# Shaping a minibinder against phosphohistidine phosphatase

The starting design was an 85-residue minibinder that laid its first helix across a phosphohistidine phosphatase. All structures and outcomes here were computed, and none was confirmed by experiment.

Target: MRRLILMRHAKAGWPAGIATDFDRPLDDKGRQDAHTIGRWLDAEDYRPDLVLCSASRRTSETLELLEIPSAVKRIFTDRLYLADTERLMAAIQGAEGSTALILAHNPGVAEMAHLLPRVGATAHLAAGTPPGATMVMSFEVDDWRGVHWHSGDVQAYMTPRMLAQ

Starting design: MNELELLVTVEEPDEDAGELINYLVKQSVKKVLERLGKPEEEEKSIVLVGKVEEGKYKAIIRTKADVEELIKVTRELMVYPFEVI

Modelled complex:
Amino acid sequence: MRRLILMRHAKAGWPAGIATDFDRPLDDKGRQDAHTIGRWLDAEDYRPDLVLCSASRRTSETLELLEIPSAVKRIFTDRLYLADTERLMAAIQGAEGSTALILAHNPGVAEMAHLLPRVGATAHLAAGTPPGATMVMSFEVDDWRGVHWHSGDVQAYMTPRMLAQ
Amino acid sequence: MNELELLVTVEEPDEDAGELINYLVKQSVKKVLERLGKPEEEEKSIVLVGKVEEGKYKAIIRTKADVEELIKVTRELMVYPFEVI
Repeated sequence: MRRLILMRHAKAGWPAGIATDFDRPLDDKGRQDAHTIGRWLDAEDYRPDLVLCSASRRTSETLELLEIPSAVKRIFTDRLYLADTERLMAAIQGAEGSTALILAHNPGVAEMAHLLPRVGATAHLAAGTPPGATMVMSFEVDDWRGVHWHSGDVQAYMTPRMLAQ
Repeated sequence: MNELELLVTVEEPDEDAGELINYLVKQSVKKVLERLGKPEEEEKSIVLVGKVEEGKYKAIIRTKADVEELIKVTRELMVYPFEVI
């Protein structure tokens, strides 16, 4: 059994003085949402033993505000910056441990959220994949390399809007 | 390295426009390099997207991809109007 927590970074702004998309920070709402999502992950016992995070500022800031325990291994990589489904699948299949958090960007994350679950198991994604959207999936595999399209069992799907309700 | 600069116009306010522009330019570079049999050159390519004013984004590309092919593929993929500058 392997568990994937797939997350889109929280809401980002484009304040004056920020020259590129890579360097965009979270805005105030995004910072609040990231903290709230982190509390939800902890309360539900969705605790990763590996984090794969895009090296961009907004994904790194999101991760920091989730407050994942400091002992958890974190890998920051440019390969996840605006990654498509091919790169995201490669990251999943190269993961280690029992529970991996992947923190990245749309449209790749949105596409993976539709492509990884078992066929017919995506109806609750009607809310879209907004900033901060988090999907928890399990895979009945002995090795991450066995993860493939349409093989995931969705355990939870959460957005900041859902948590605010 | 070849160099290309685009000025991209987004008429409706969209906080995700810069992210999408960057993604689509990167996909264009990837596609051109794959067609040239040089997919490994993608990681050596530089794509920078900045907001120059509300609704206007500048994309700066430095890549081994052929500029004429890159413009052509970008015309196919980009969801916003743009000018080469």

The binder's Glu15, Asp16 and Glu19 faced a basic pocket formed by target Lys11, Arg8 and Arg58. Further along helix 1, Asn22, Tyr23 and Lys26 gathered around target Leu82, and Lys30 paired with target Asp84 and Glu86. From helix 2, Glu42 and Glu43 reached target Arg87 and Arg79. The binder's sheet met target Asp21 through the backbone of Val49, and target Trp14 through Lys51 and Tyr57.

Each trial altered the best design so far, called the incumbent.

## The middle of helix 1

Trial 1, N22E+K26M, ranked far lower than the starting design. Binder Asn22 had hydrogen-bonded to target Tyr81 and, like Lys26, rested against target Leu82. The variant could not be placed reliably, so its contacts offered no explanation.

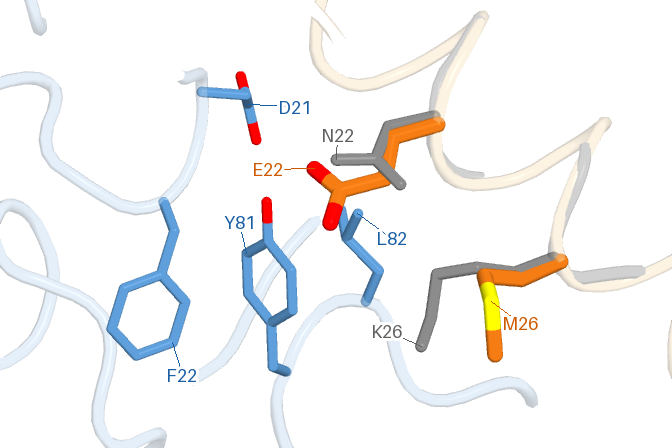
N22E+K26M on the incumbent's pose near target Asp21, Tyr81 and Leu82, with old side chains gray, new ones orange and target residues blue. Throughout, dashed lines are the polar contacts of just the one model drawn; the description keeps to bonds found in a majority of the models.

With E19L+L48I in trial 2, the modelled interface deteriorated sharply, leaving no dependable pose. Binder Glu19 had formed salt bridges with target Arg8 and Arg58 and a hydrogen bond to target His9, none of which a leucine side chain can supply. That seemed the likelier cause, since Leu48 in strand 2 had only grazed target Thr20.

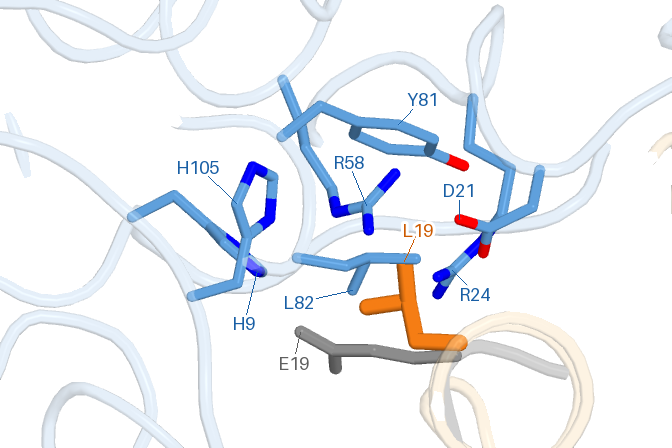
E19L on the incumbent's pose, among target His9, Arg24 and Arg58.

Trial 3, N22K+Y23F, was expected to reduce affinity greatly. Binder Tyr23 had lain against target Leu82, Asp84 and Pro107. Phenylalanine kept the ring but dropped the hydroxyl, while lysine replaced the amide bonded to target Tyr81. With the pose uncertain, neither change could be singled out.

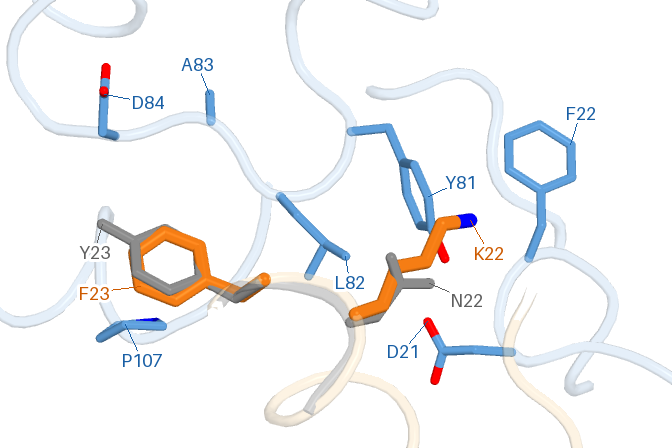
N22K+Y23F on the incumbent's pose, beside target Tyr81, Leu82 and Pro107.

## The patches at target Leu82 and Trp14

In trial 4, N22L+K51L ranked higher and became the incumbent. Binder Leu22 gave up the hydrogen bond but nestled against target Asp21, Tyr81 and Leu82, while Leu51 in strand 2 kept the contact with target Trp14. Extra nonpolar packing may have helped, though the two changes were not separated.

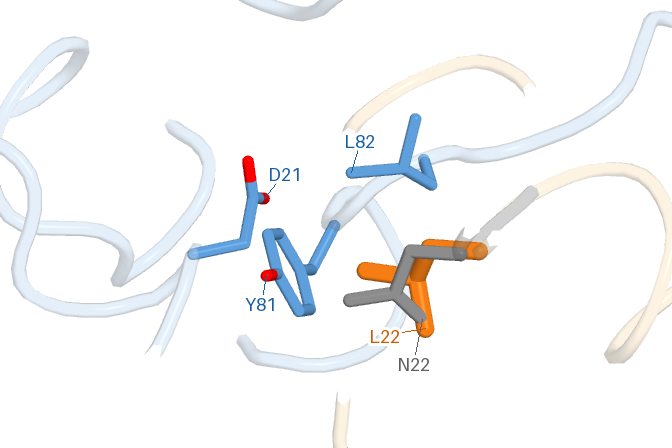
N22L beside target Asp21, Tyr81 and Leu82.

L22E+K26M, in trial 5, made the modelled interface deteriorate severely. It put a charge where binder Leu22 had packed and removed one from position 26, next to target Leu82. As in trial 1, no trustworthy pose emerged to show why this mattered.

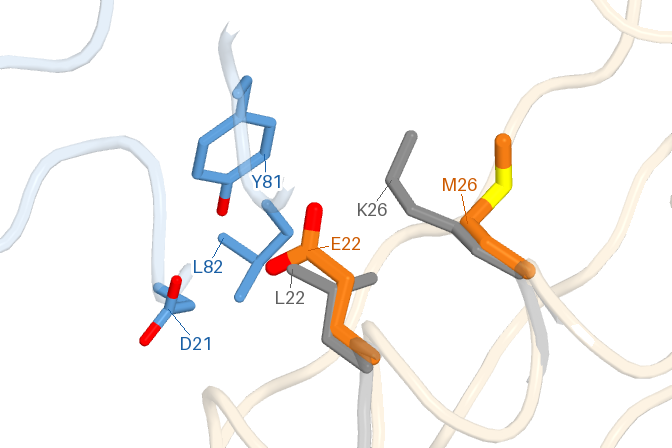
L22E+K26M on the incumbent's pose, near target Asp21, Tyr81 and Leu82.

## The basic pocket

Trial 6 introduced E19R+Y23K and ranked far lower, with no settled placement. Arginine at binder position 19 would have faced target Arg8 and Arg58, plausibly turning attraction into repulsion. Lysine also removed the ring that had covered target Leu82 and Pro107.

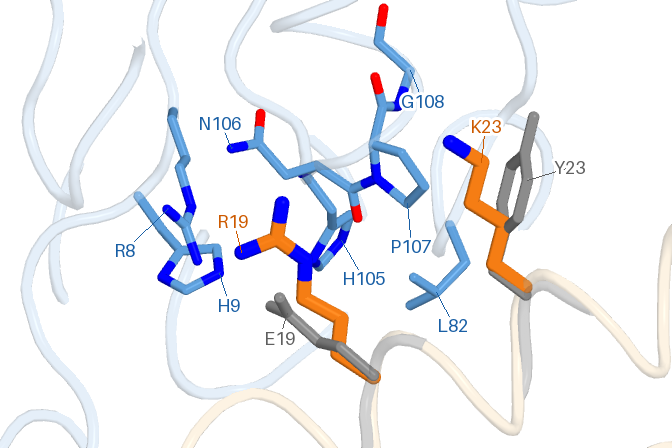
E19R+Y23K on the incumbent's pose, near target Arg8, His9, Leu82 and Pro107.

A large reduction in affinity was predicted for E15D+E19Q in trial 7. Binder Glu15, in the loop before helix 1, had formed a salt bridge with target Lys11 and a backbone hydrogen bond with target Arg24. Aspartate shortened its reach, and glutamine kept Glu19's size without its charge. The resulting lack of a clear pose suggested that this pocket was sensitive to reach, charge or both.

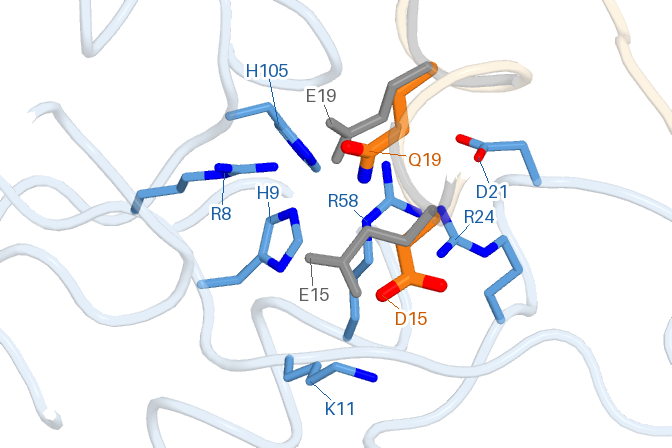
E15D+E19Q on the incumbent's pose, facing target Arg8, Lys11, Arg24 and Arg58.

## Strand 2 and the flanks

The modelled interface improved with L48K+L51K in trial 8, and both changes were carried forward. The restored binder Lys51 lay against target Trp14 as leucine had, an arrangement that lysine's long hydrocarbon stem allows. Position 48 made no lasting target contact before or after, and binder Glu19 lost its packing against target Leu82. The contacts therefore did not explain the gain.

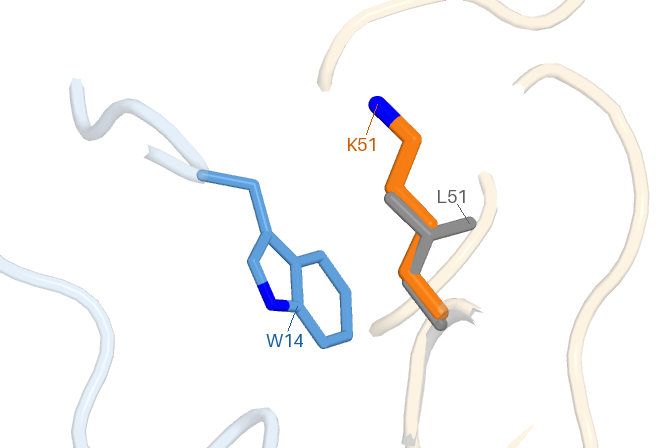
L51K beside target Trp14.

Trial 9, L22E+L36E, ranked far below this incumbent and could not be positioned with confidence. Binder Leu22 had packed against target Asp21, Tyr81 and Leu82, whereas Leu36 in helix 1 had no stable target partner. Added charge could have disturbed either the interface or the binder's own fold.

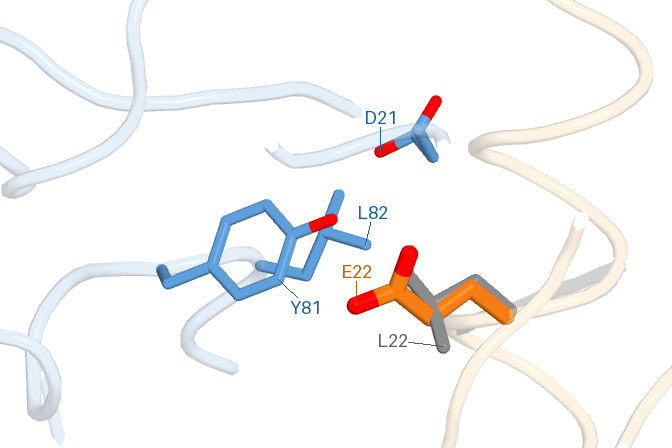
L22E on the incumbent's pose, near target Asp21, Tyr81 and Leu82.

In trial 10, L22E+E42W was expected to reduce affinity substantially. Besides replacing binder Leu22 again, it exchanged the acid paired with target Arg87 for a bulky, neutral ring. Losing that salt bridge may have contributed, but there was no reliable pose to inspect.

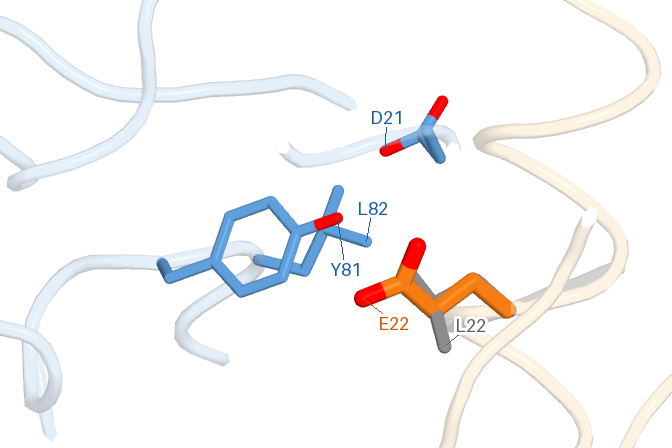
L22E on the incumbent's pose, with target Asp21, Tyr81 and Leu82 drawn.

E15T+E43N ranked much lower in trial 11, again without a firm placement. Binder Glu15 and Glu43 had paired with target Lys11 and Arg79. Shorter, neutral side chains could form neither salt bridge, a likely reason for the decline.

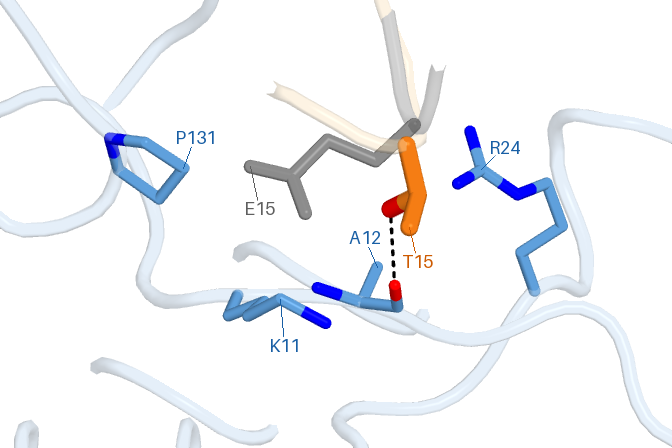
E15T near target Lys11 and Arg24.

With K31E+E54D in trial 12, the modelled interface deteriorated markedly. Neither binder position, 31 in helix 1 or 54 in a loop, held a persistent target contact before or after. Binder Lys26 did come close to target Arg87, a potentially repulsive pairing, but this hardly accounted for so large a loss.

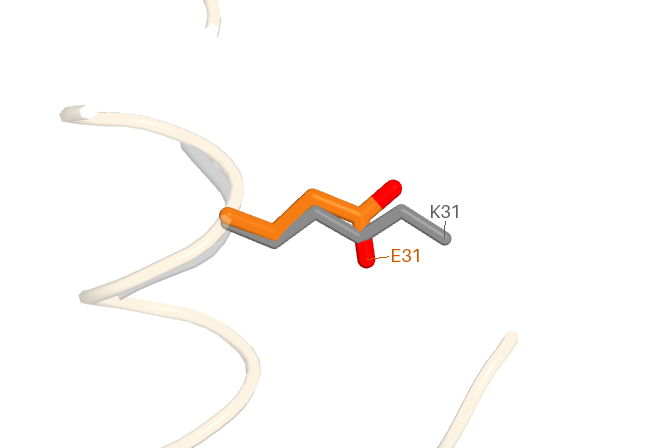
K31E, with no target residue close enough to be drawn.

## The contact face of helix 1

Trial 13 applied L22E+K26M to the incumbent and ranked higher, so both changes were kept. Binder Glu22 hydrogen-bonded to target Tyr81 and packed against it and Leu82, despite lying near the like charge of target Asp21. Met26 kept the contact with target Leu82, and its neutrality may have suited a spot near target Arg87. Binder Glu19 also gained a backbone hydrogen bond with target Asp21.

The same pair of residues had fared very poorly in trials 1 and 5. Indeed, the trial 1 variant differed from this one only in having leucine instead of lysine at binder position 48. Lys48 thus made the difference in this setting, although the contacts did not reveal how.

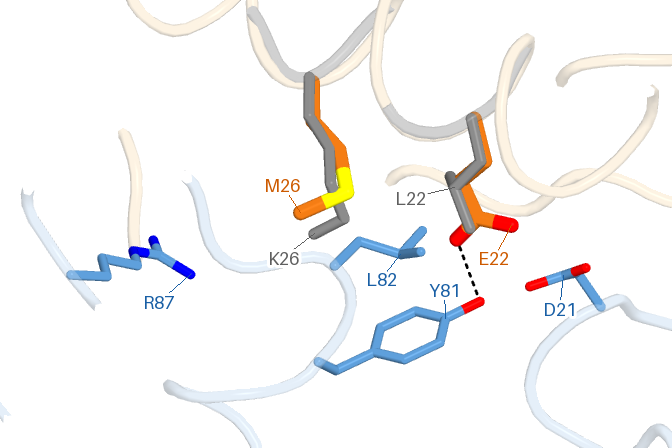
L22E+K26M beside target Asp21, Tyr81, Leu82 and Arg87.

For E19D+E42R in trial 14, a steep reduction in affinity was expected, and the pose became uncertain. Binder Glu19 had by then been bridging target Arg8, Arg24 and Arg58, which the shorter aspartate might not reach. Arginine at position 42 also set a positive charge where an acid had paired with target Arg87.

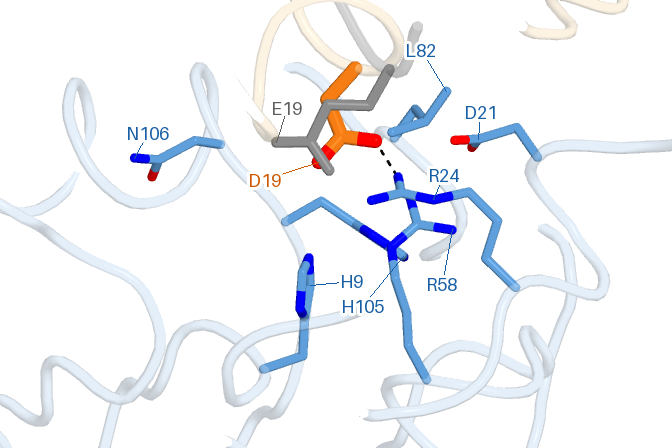
E19D near target His9, Arg24 and Arg58.

Trial 15, G18H+K30Y, ranked far lower and gave no convincing pose. Binder Gly18 had just brushed target Asp21, perhaps leaving little room for histidine. Tyrosine could not reproduce Lys30's salt bridges with target Asp84 and Glu86.

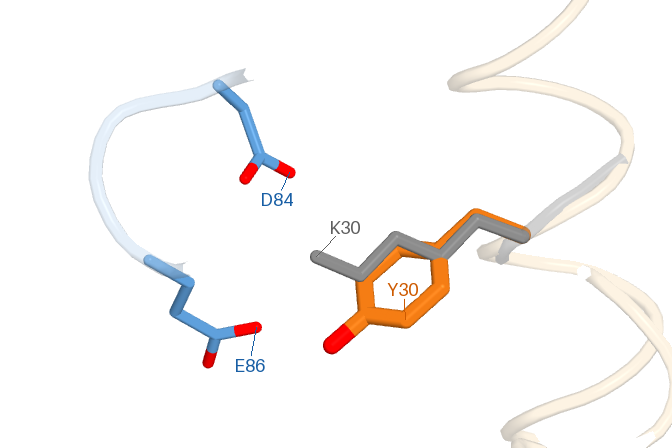
K30Y on the incumbent's pose, opposite target Asp84 and Glu86.

The modelled interface deteriorated greatly with E19L+E22V in trial 16, and the binder had no clear placement. These nonpolar side chains could neither pair with the target's arginines nor hydrogen-bond to its Tyr81. Since leucine had been tolerated at position 22, losing Glu19 seemed the likelier cause, although valine's poor fit in helices could also have mattered.

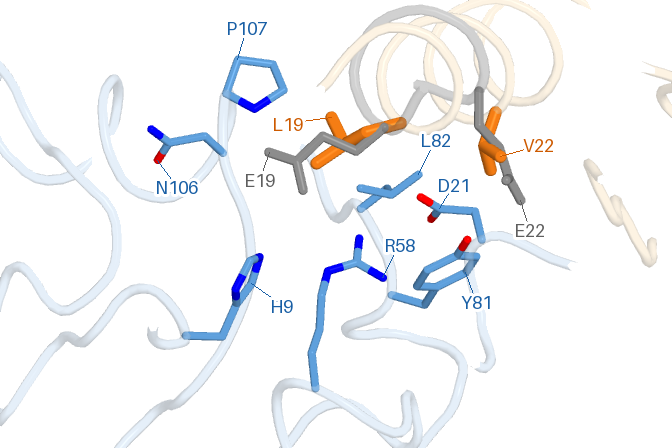
E19L+E22V near target His9, Arg58, Tyr81 and Leu82.

## What the target favored

The best design came from trial 13. It ranked far higher than the start and had a confidently predicted interface, with the net changes N22E+K26M+L48K.

Final design: MNELELLVTVEEPDEDAGELIEYLVMQSVKKVLERLGKPEEEEKSIVKVGKVEEGKYKAIIRTKADVEELIKVTRELMVYPFEVI

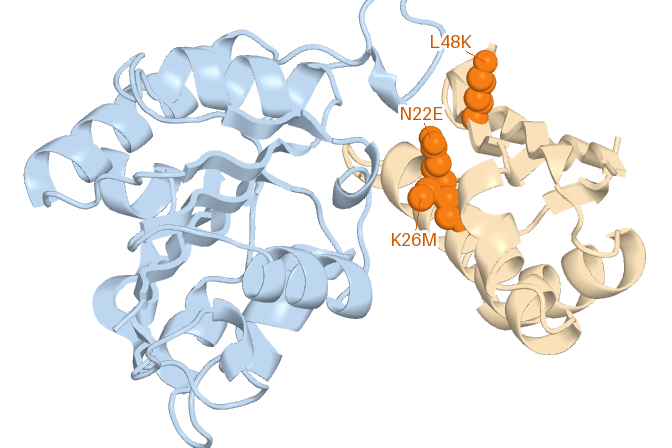
The final complex, with the target pale blue, the binder pale orange and side chains that differ from the start as orange spheres.

The predictions favored acids at binder positions 15, 16 and 19, facing the target's basic pocket. Every variant that replaced Glu19, whether with leucine, arginine, glutamine or aspartate, ranked far lower, though each carried a second change.

Around target Tyr81 and Leu82, the best model used binder Tyr23 and Met26 for packing, with Glu22 both packing and hydrogen-bonding. Leucine also served at 22, and the glutamate and methionine pair was favored only alongside Lys48. At target Trp14, binder position 51 offered a hydrocarbon surface as either lysine or leucine.

On the flanks, the predictions favored keeping binder Lys30 opposite target Asp84 and Glu86, and Glu42 and Glu43 opposite target Arg87 and Arg79. They argued against neutralizing or reversing these charges, shortening the pocket glutamates, or assuming that a position without target contacts could be changed freely.